# Fitting a minibinder to an aromatic, arginine-rich zinc finger surface

The site on this target, a CHC2-type zinc finger domain-containing protein from Nocardiaceae, poses a mixed chemical problem. Its strands and loops set phenylalanine and histidine rings beside a cluster of arginines. A binder has to cover the rings while accommodating positive charges that are costly to take out of water.

Target sequence: MFSMGNGNRPRLSVSGPGGGSVHAMERRIPDRTVDAIRAAVVLEDLISERTHLVRSGLDSMKALCPVHGERTPSMHVRPTRQRFHCFGCGAGGDAFDFIQAVDGVSRIESVELLANRVGLVIDYEDRGQ

Starting minibinder, 63 residues: QPPMSERELRRMIRYIRKGPLEFPEDVYINYAKSRGLSEKRLKELKKIVKKAFKKAEKAAAAQ

Computed backbone of the complex, before any changes:
């Protein structure tokens, strides 16, 4: 980043996840669209594609963490909340956080991937419009 | 895998104390147990988890 701070961009790009970039215009995904994708994704099904989930309580499942790897099932999922947390590496959150952590992609890319998974068309908008 | 270290335990305790306590109480205890935490430290952890859940219930009741 040039010393002119974050408001003036001498090269052609500055990007930030989900908007807030000070560069060239970034396309935004509306909050309602993100919420709809989140509601459509079943987190335990998504995680089961990467690691073997087993039930560990009434509203708890566990698995070997696909993010950092270890021999103890450190990743835990709460299906009623659609949240996960790995007690080994600290990764946690919702389905978007999972995809970001496992695939090493940006927030906006995680939203795009999960939109495609659930067959939802993203209605992008320009920031500042 | 080595037993849960003091550093790992402190990180877990910080996570528990910050909230939002996304999991039932037994999940925290069962994980620490599976990582070989001693019975003495498990009793201490149980108190911390119980206190955190009481605090969250109190906050929820207040709004």
């Amino acid at each position: 980043m040039f010393s002119m701070g974050n408001g003036n961009r001498p090269r052609l790009s500055v990007s930030g996840p989900g908007g807030g970039s000070v560069h060239a215009m970034e396309r935004r995904i509306p909050d309602r669209t993100v919420d709809a994708i989140r509601a459509a994704v079943v987190l335990e099904d998504l995680i089961s594609e990467r690691t073997h989930l087993v039930r560990s309580g009434l509203d708890s499942m566990k698995a070997l963490c696909p993010v950092h790897g270890e021999r103890t099932p450190s990743m835990h999922v709460r299906p009623t909340r659609q949240r996960f947390h790995c007690f080994g590496c600290g990764a946690g959150g919702d389905a978007f956080d999972f995809i970001q952590a496992v695939d090493g992609v940006s927030r906006i890319e995680s939203v795009e991937l999960l939109a495609n998974r659930v067959g939802l068309v993203i209605d992008y908008e320009d920031r500042g419009q | 895998q080595p037993p849960m270290s003091e550093r790992e335990l402190r990180r877990m305790i910080r996570y528990i104390r910050k909230g939002p306590l996304e999991f039932p109480e037994d999940v925290y205890i069962n994980y620490a147990k599976s990582r070989g935490l001693s019975e003495k430290r498990l009793k201490e952890l149980k108190k911390i988890v119980k206190k955190a859940f009481k605090k969250a219930e109190k906050a929820a009741a207040a709004q």

All structures and binding outcomes here are predicted, and none is measured.

In the starting model, the binder's first two helices gather around target Phe87, while the loop between them lies against the strands carrying target His76, Arg78, Arg83 and His85. Each candidate adds one or more binder substitutions to the current lead, the best design so far.

## The loop against the target's strands

The first candidate changes glutamate 22 to aspartate. Glu22 forms a salt bridge with target Arg83 and a backbone hydrogen bond with target Arg78. In this variant, the predicted bond with the target is stronger than in the starting design, and it becomes the current lead. Asp22 keeps both interactions and also rests against target Arg83, so the shorter side chain probably holds the charge pair more snugly.

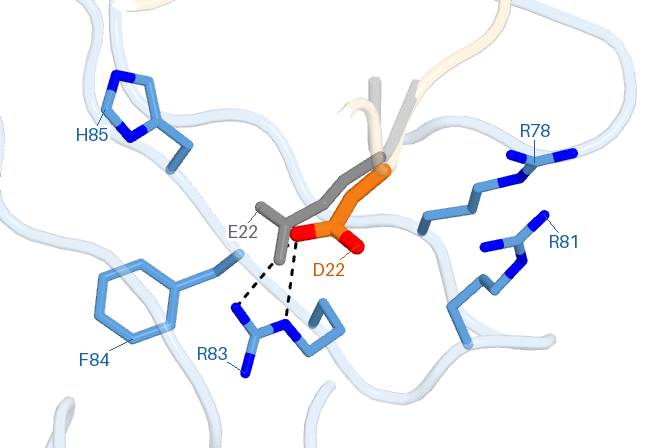
Glutamate 22 to aspartate near target Arg78, Arg81 and Arg83, with the old side chain gray, the new one orange and target residues blue. Only one of the repeated predictions is pictured each time, with dashes for its possible hydrogen bonds; the text goes by what most predictions agree on, which may be fewer bonds.

Proline 20 to tryptophan alters a loop residue that only grazes target Arg83. Computationally, this binder binds very unfavorably compared with the current lead. No reliable pose emerges. The large indole may crowd the loop, or the loop may miss proline's rigidity.

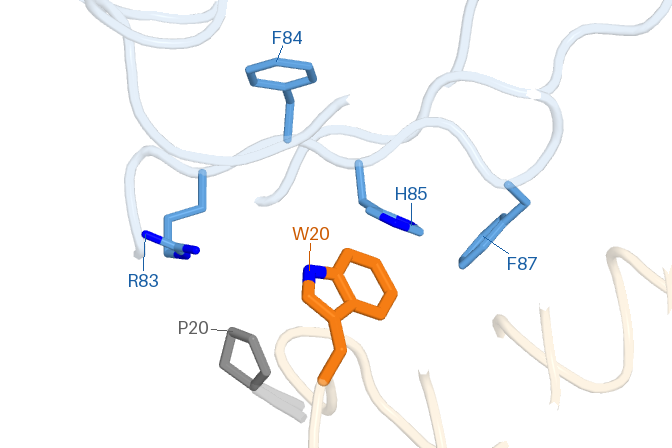
Proline 20 to tryptophan, with target Arg83, Phe84, His85 and Phe87.

Proline 24 to leucine replaces a loop residue lying against target Arg78. The expectation is that binding is essentially unchanged, and Pro24 stays. Leu24 meets the same arginine, suggesting that either nonpolar side chain can supply this contact.

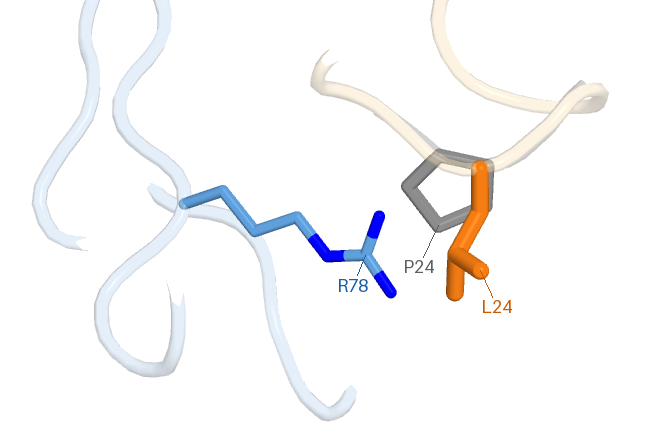
Proline 24 to leucine beside target Arg78.

The next candidate combines methionine 12 to glutamate, tyrosine 15 to phenylalanine and aspartate 22 to alanine. In helix 1, Met12 touches target Phe87 and Tyr15 touches target His85 and Phe87, while Asp22 pairs with target Arg83. In this variant, the modelled bond is far weaker than in the current lead, with no dependable placement. Putting a charge beside a phenyl ring and removing a salt bridge are both plausible costs, but they cannot be separated.

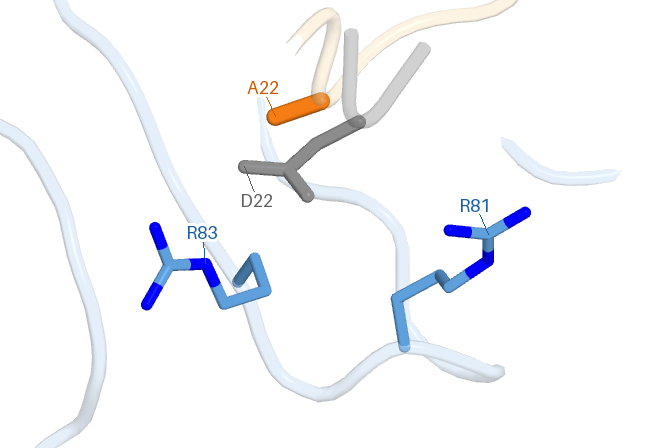
Aspartate 22 to alanine, laid onto the earlier design's pose near target Arg81 and Arg83.

Proline 20 to alanine comes with phenylalanine 23 to leucine. Pro20 brushes target Arg83, and Phe23 spreads across target His76, Val77, Arg78, Phe84 and His85. Computationally, the binder carrying both binds favorably compared with the current lead, and both are carried forward.

Ala20 makes no lasting contact. Leu23 sits against target His76, Val77, His85 and Phe87. The backbones of Leu21 and Leu23 now hydrogen-bond to target Arg78, in place of the backbone of Asp22. Leu21 also reaches target Arg81 and Pro24 reaches target Asp59, while Tyr15 leaves target Phe87. The loop appears to settle into a better fit, though neither substitution can take the credit alone.

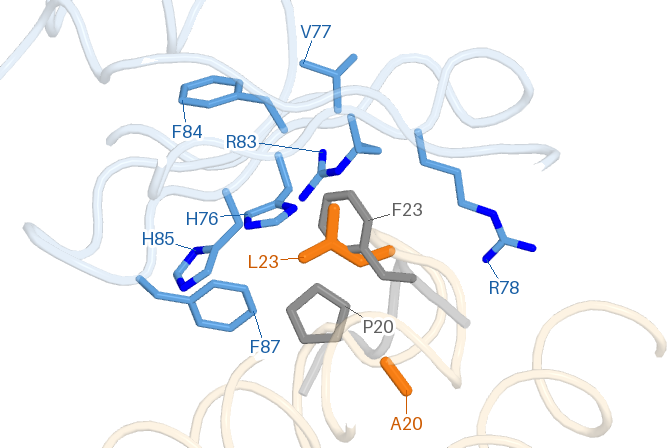
Phenylalanine 23 to leucine and proline 20 to alanine, with target His76, Arg78, Arg83, His85 and Phe87.

Leucine 23 to asparagine changes the side chain nestled among target His76, Val77, His85 and Phe87. The prediction is that it greatly weakens binding relative to the current lead, and no convincing complex forms. Asparagine is close to leucine in size, so the likely problem is a polar amide where the target's rings favor hydrocarbon.

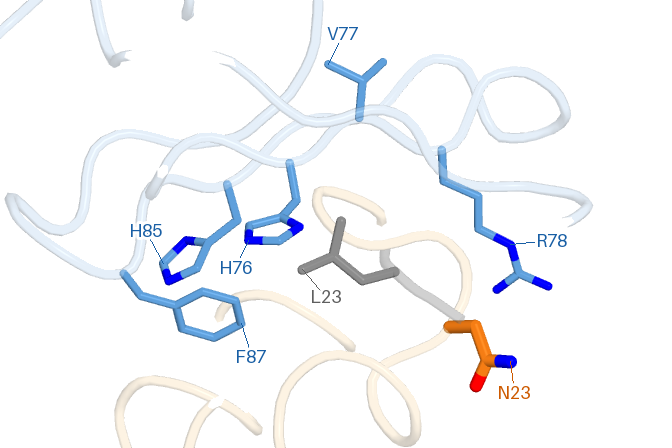
Leucine 23 to asparagine, laid onto the earlier design's pose among target His76, Val77, His85 and Phe87.

## The loop and the helices around it

Leucine 23 to phenylalanine is paired with phenylalanine 53 to leucine. Leu23 occupies the target's ring cluster, while Phe53, in helix 3, only skims target Arg78. In this variant, the predicted bond is far weaker than in the current lead, and the pose is uncertain. The resettled loop may no longer accommodate a ring at 23, or Phe53 may support the binder's fold.

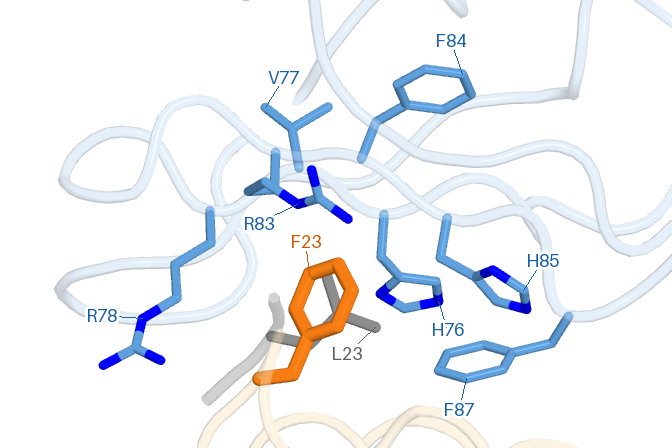
Leucine 23 to phenylalanine, with target His76, Arg78, Phe84, His85 and Phe87.

Phenylalanine 53 to histidine changes only the residue making that glancing contact with target Arg78. Computationally, this binder binds much less favorably than the current lead and finds no trustworthy pose. So slight a contact does not explain the loss. A more polar ring might disturb packing within the binder.

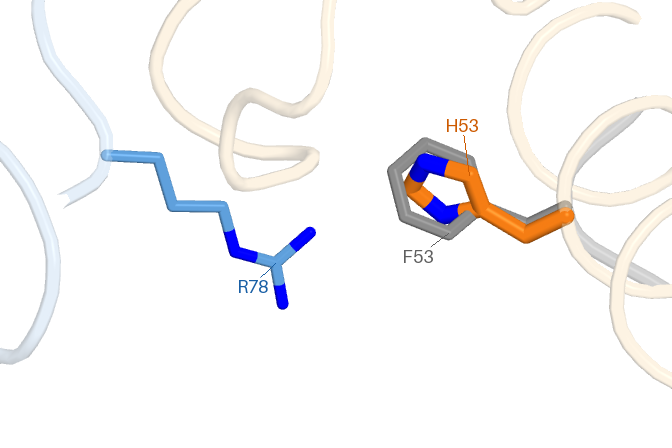
Phenylalanine 53 to histidine, laid onto the earlier design's pose near target Arg78.

Glutamate 25 to proline affects a helix 2 residue with no persistent target contact. The expectation is that it weakens binding, so the current lead stands. Pro25 also stays clear of the target. Gln1 gains a contact with target Thr72, but Leu23 loses its backbone hydrogen bond to target Arg78, perhaps because proline constrains the adjoining loop.

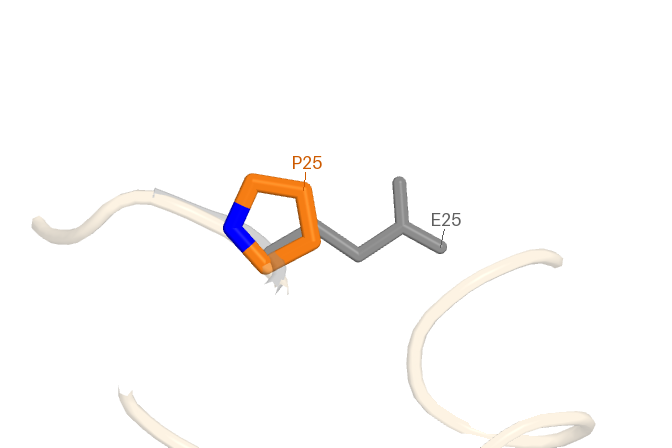
Glutamate 25 to proline, with no target residue close enough to draw.

Another candidate carries aspartate 22 to glutamate, tyrosine 28 to alanine and tyrosine 31 to arginine. Asp22 pairs with target Arg83, and both tyrosines, in helix 2, lean on target Phe87. In this variant, the computed bond is far weaker than in the current lead, with no well-defined arrangement. Stripping aromatic cover from target Phe87 is a likely cause, and undoing the earlier gain at 22 may add to it.

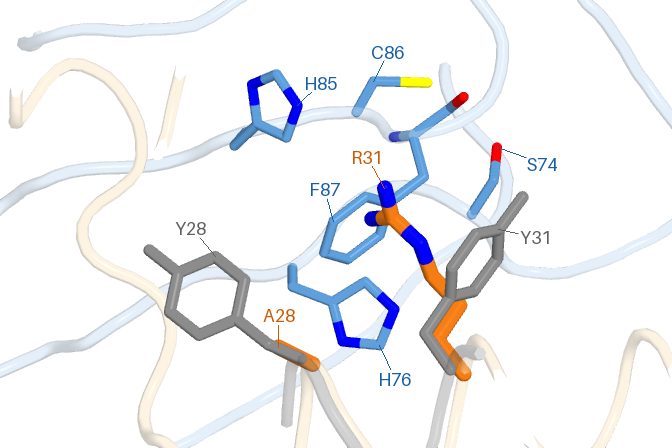
Tyrosine 31 to arginine and tyrosine 28 to alanine, laid onto the earlier design's pose near target Ser74, His76 and Phe87.

Tyrosine 15 to lysine, leucine 21 to methionine and proline 24 to aspartate arrive together. Tyr15 touches target His85, Leu21 engages target Arg78 and Arg81, and Pro24 lies against target Asp59, Ser60 and Arg78. Computationally, this binder binds very unfavorably compared with the current lead and cannot be placed reliably. Repulsion is one possibility, since Asp24 would approach target Asp59 and Lys15 brings positive charge toward an arginine-rich surface.

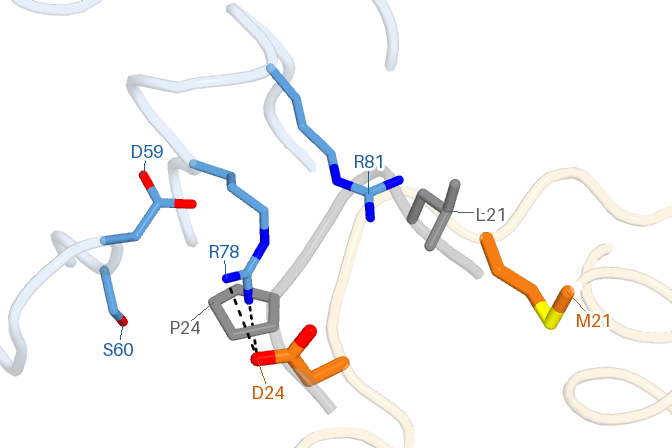
Proline 24 to aspartate and leucine 21 to methionine, with target Asp59, Ser60, Arg78 and Arg81.

## The helices around target His85 and Phe87

Tyrosine 31 to histidine accompanies phenylalanine 53 to histidine. Tyr31 rests on target Phe87, and Phe53 grazes target Arg78. The prediction is that the pair sharply weakens binding relative to the current lead, leaving no credible pose. His53 alone does the same in this background, so the effect of His31 remains unknown.

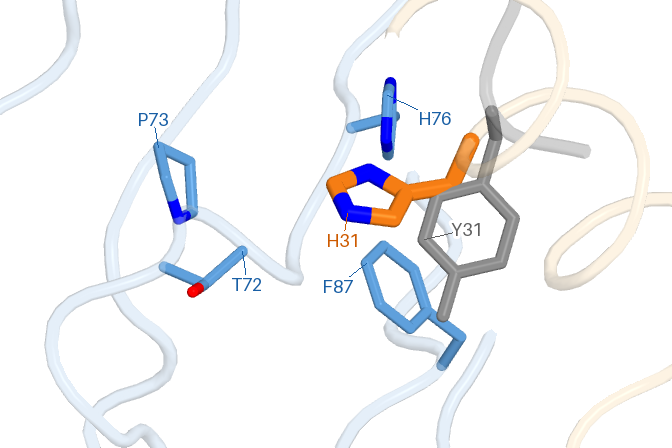
Tyrosine 31 to histidine, with target Thr72, Pro73, His76 and Phe87.

Methionine 12 to leucine exchanges a helix 1 side chain that touches target Phe87. In this variant, the modelled bond is weaker than in the current lead. Leu12 still meets that ring, but the backbone hydrogen bond between Leu23 and target Arg78 disappears. The branched side chain may subtly alter how the binder sits.

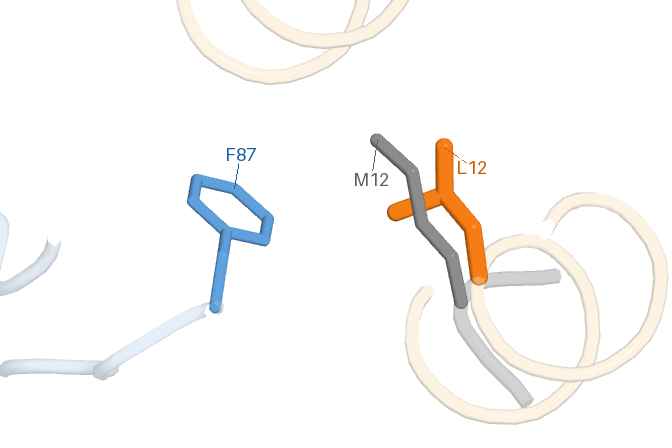
Methionine 12 to leucine beside target Phe87.

Next come tyrosine 15 to phenylalanine, aspartate 22 to serine and valine 27 to alanine. Tyr15 contacts target His85, Asp22 pairs with target Arg83, and Val27, in helix 2, touches target His76 and Phe87. Computationally, this binder binds unfavorably compared with the current lead.

The pose shifts. Phe15 lies along target Phe87 through Gly90, Ser22 hydrogen-bonds to target His85, and Ala27 scarcely reaches target Phe87. Helix 1 picks up target His68, Glu70 and Thr72, while Met12 leaves target Phe87 and Leu21 loses contacts with target Arg78 and Arg81. The new interactions apparently do not repay the lost salt bridge and packing.

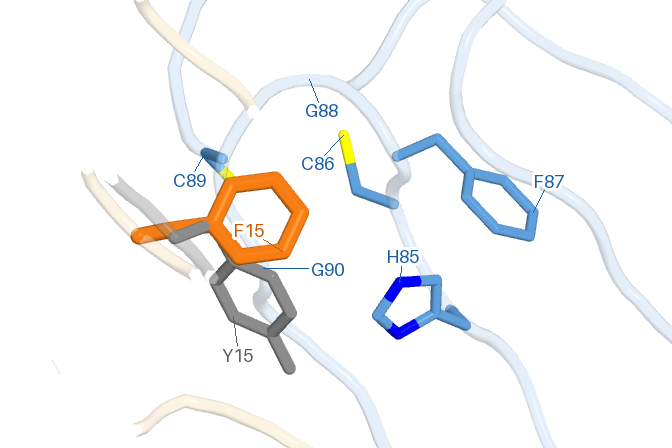
Tyrosine 15 to phenylalanine, with the old binder laid onto the new pose near target His85 through Gly90.

Methionine 12 to leucine now joins glycine 19 to histidine and arginine 41 to lysine. Met12 touches target Phe87, whereas Gly19 in the loop and Arg41 in helix 3 have no stable target contact. The expectation is that this combination greatly strengthens binding, and it becomes the current lead.

Leu12 stays on target Phe87, His19 and Lys41 make no lasting contacts, and Leu23 again loses its hydrogen bond to target Arg78. The contacts do not explain the gain. Since Leu12 alone is unfavorable, one or both companions presumably help, perhaps through the binder's own conformation.

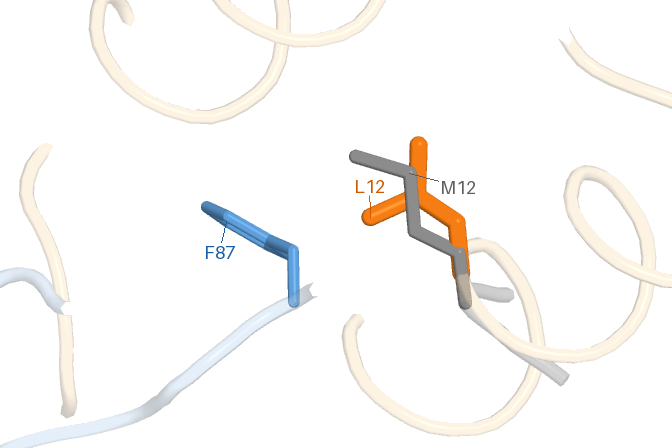
Methionine 12 to leucine, shown with target Phe87.

The following candidate combines tyrosine 15 to glutamine, lysine 33 to arginine and phenylalanine 53 to histidine. Tyr15 rests on target His85, Lys33 in helix 2 has no regular target partner, and Phe53 skims target Arg78. In this variant, the predicted bond is stronger than in the current lead, and all three substitutions are kept.

Each new residue has the same target contacts as its predecessor. Leu23 loses touch with target Val77 but recovers its backbone hydrogen bond to target Arg78, which may contribute to the gain. His53, very costly earlier, is tolerated here, so its effect seems to depend on the surrounding sequence.

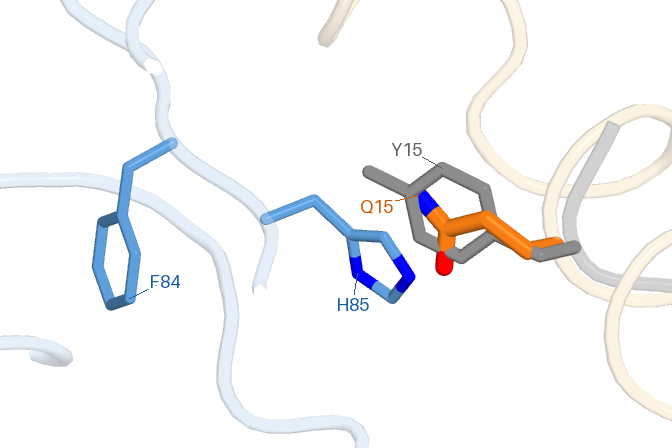
Tyrosine 15 to glutamine, with target Phe84 and His85.

## The loop beside target Arg78 and Arg81

Arginine 11 to lysine, leucine 21 to valine and glutamate 57 to serine are made together. Arg11, in helix 1, has no sustained target contact. Leu21 hydrogen-bonds through its backbone to target Arg78 and leans on target Arg81, which Glu57 in helix 3 just brushes. The prediction is that this set greatly weakens binding relative to the current lead.

Val21 retains both interactions, while Lys11 and Ser57 have no steady partner, so the contacts leave the drop largely unexplained. Valine's branching near the backbone could strain the loop, or removing a negative charge could reduce attraction to the target's arginines.

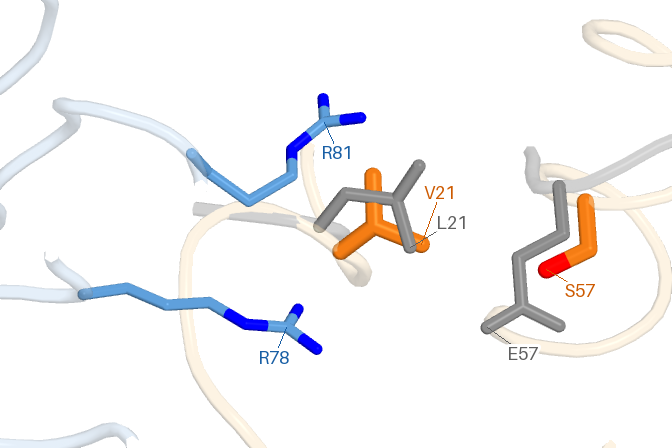
Leucine 21 to valine and glutamate 57 to serine, with target Arg78 and Arg81.

Leucine 23 to phenylalanine is then made alone. Leu23 contacts target His76, His85 and Phe87, with its backbone bonded to target Arg78. Computationally, this binder binds far less favorably than the current lead, and no reliable pose results. Phe23 is accommodated in the starting design, so the ring probably conflicts with the remodelled loop that includes Ala20.

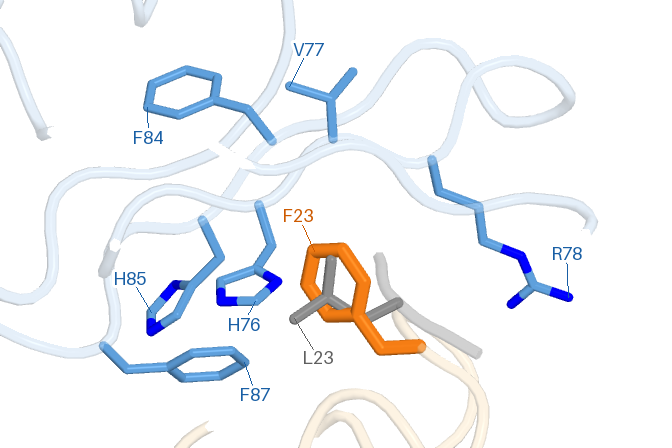
Leucine 23 to phenylalanine among target His76, Val77, Arg78, His85 and Phe87.

## The interface as a whole

The best design overall is the candidate that introduces Gln15, Arg33 and His53. It also inherits Leu12, His19, Ala20, Asp22, Leu23 and Lys41. It is predicted to bind far better than the starting design, with a confidently modelled interface.

Final sequence: QPPMSERELRRLIRQIRKHALDLPEDVYINYARSRGLSEKKLKELKKIVKKAHKKAEKAAAAQ

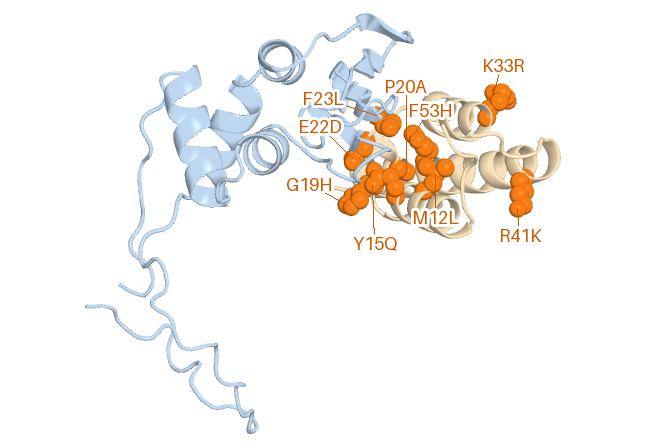
The whole final complex, with the target pale blue, the binder pale orange and side chains that differ from the start as orange spheres.

The predictions favor an interface built on binder residues 21 to 24. Leucine at 21 lies against target Arg81, a short acidic side chain at 22 pairs with target Arg83, and leucine at 23 fits among target His76, His85 and Phe87. Position 24 suits proline, with leucine comparable in an early background. The backbones of 21 and 23 hydrogen-bond to target Arg78, although a design can improve without the bond from 23.

Around this loop, the models favor nonpolar and aromatic cover for target Phe87 from Leu12, Val27, Tyr28 and Tyr31. Position 15 can meet target His85 with glutamine and needs no ring.

The predictions argue against tryptophan at 20, proline at 25, and asparagine or phenylalanine at 23 in the remodelled loop. More tentatively, because the evidence comes from combined substitutions, they disfavor removing the acid at 22, shrinking 27 or 28, and placing charges at 12, 15, 24 or 31. Leu12 and His53 are each unfavorable alone yet belong to the best design, so they are best judged together with the substitutions that accompany them.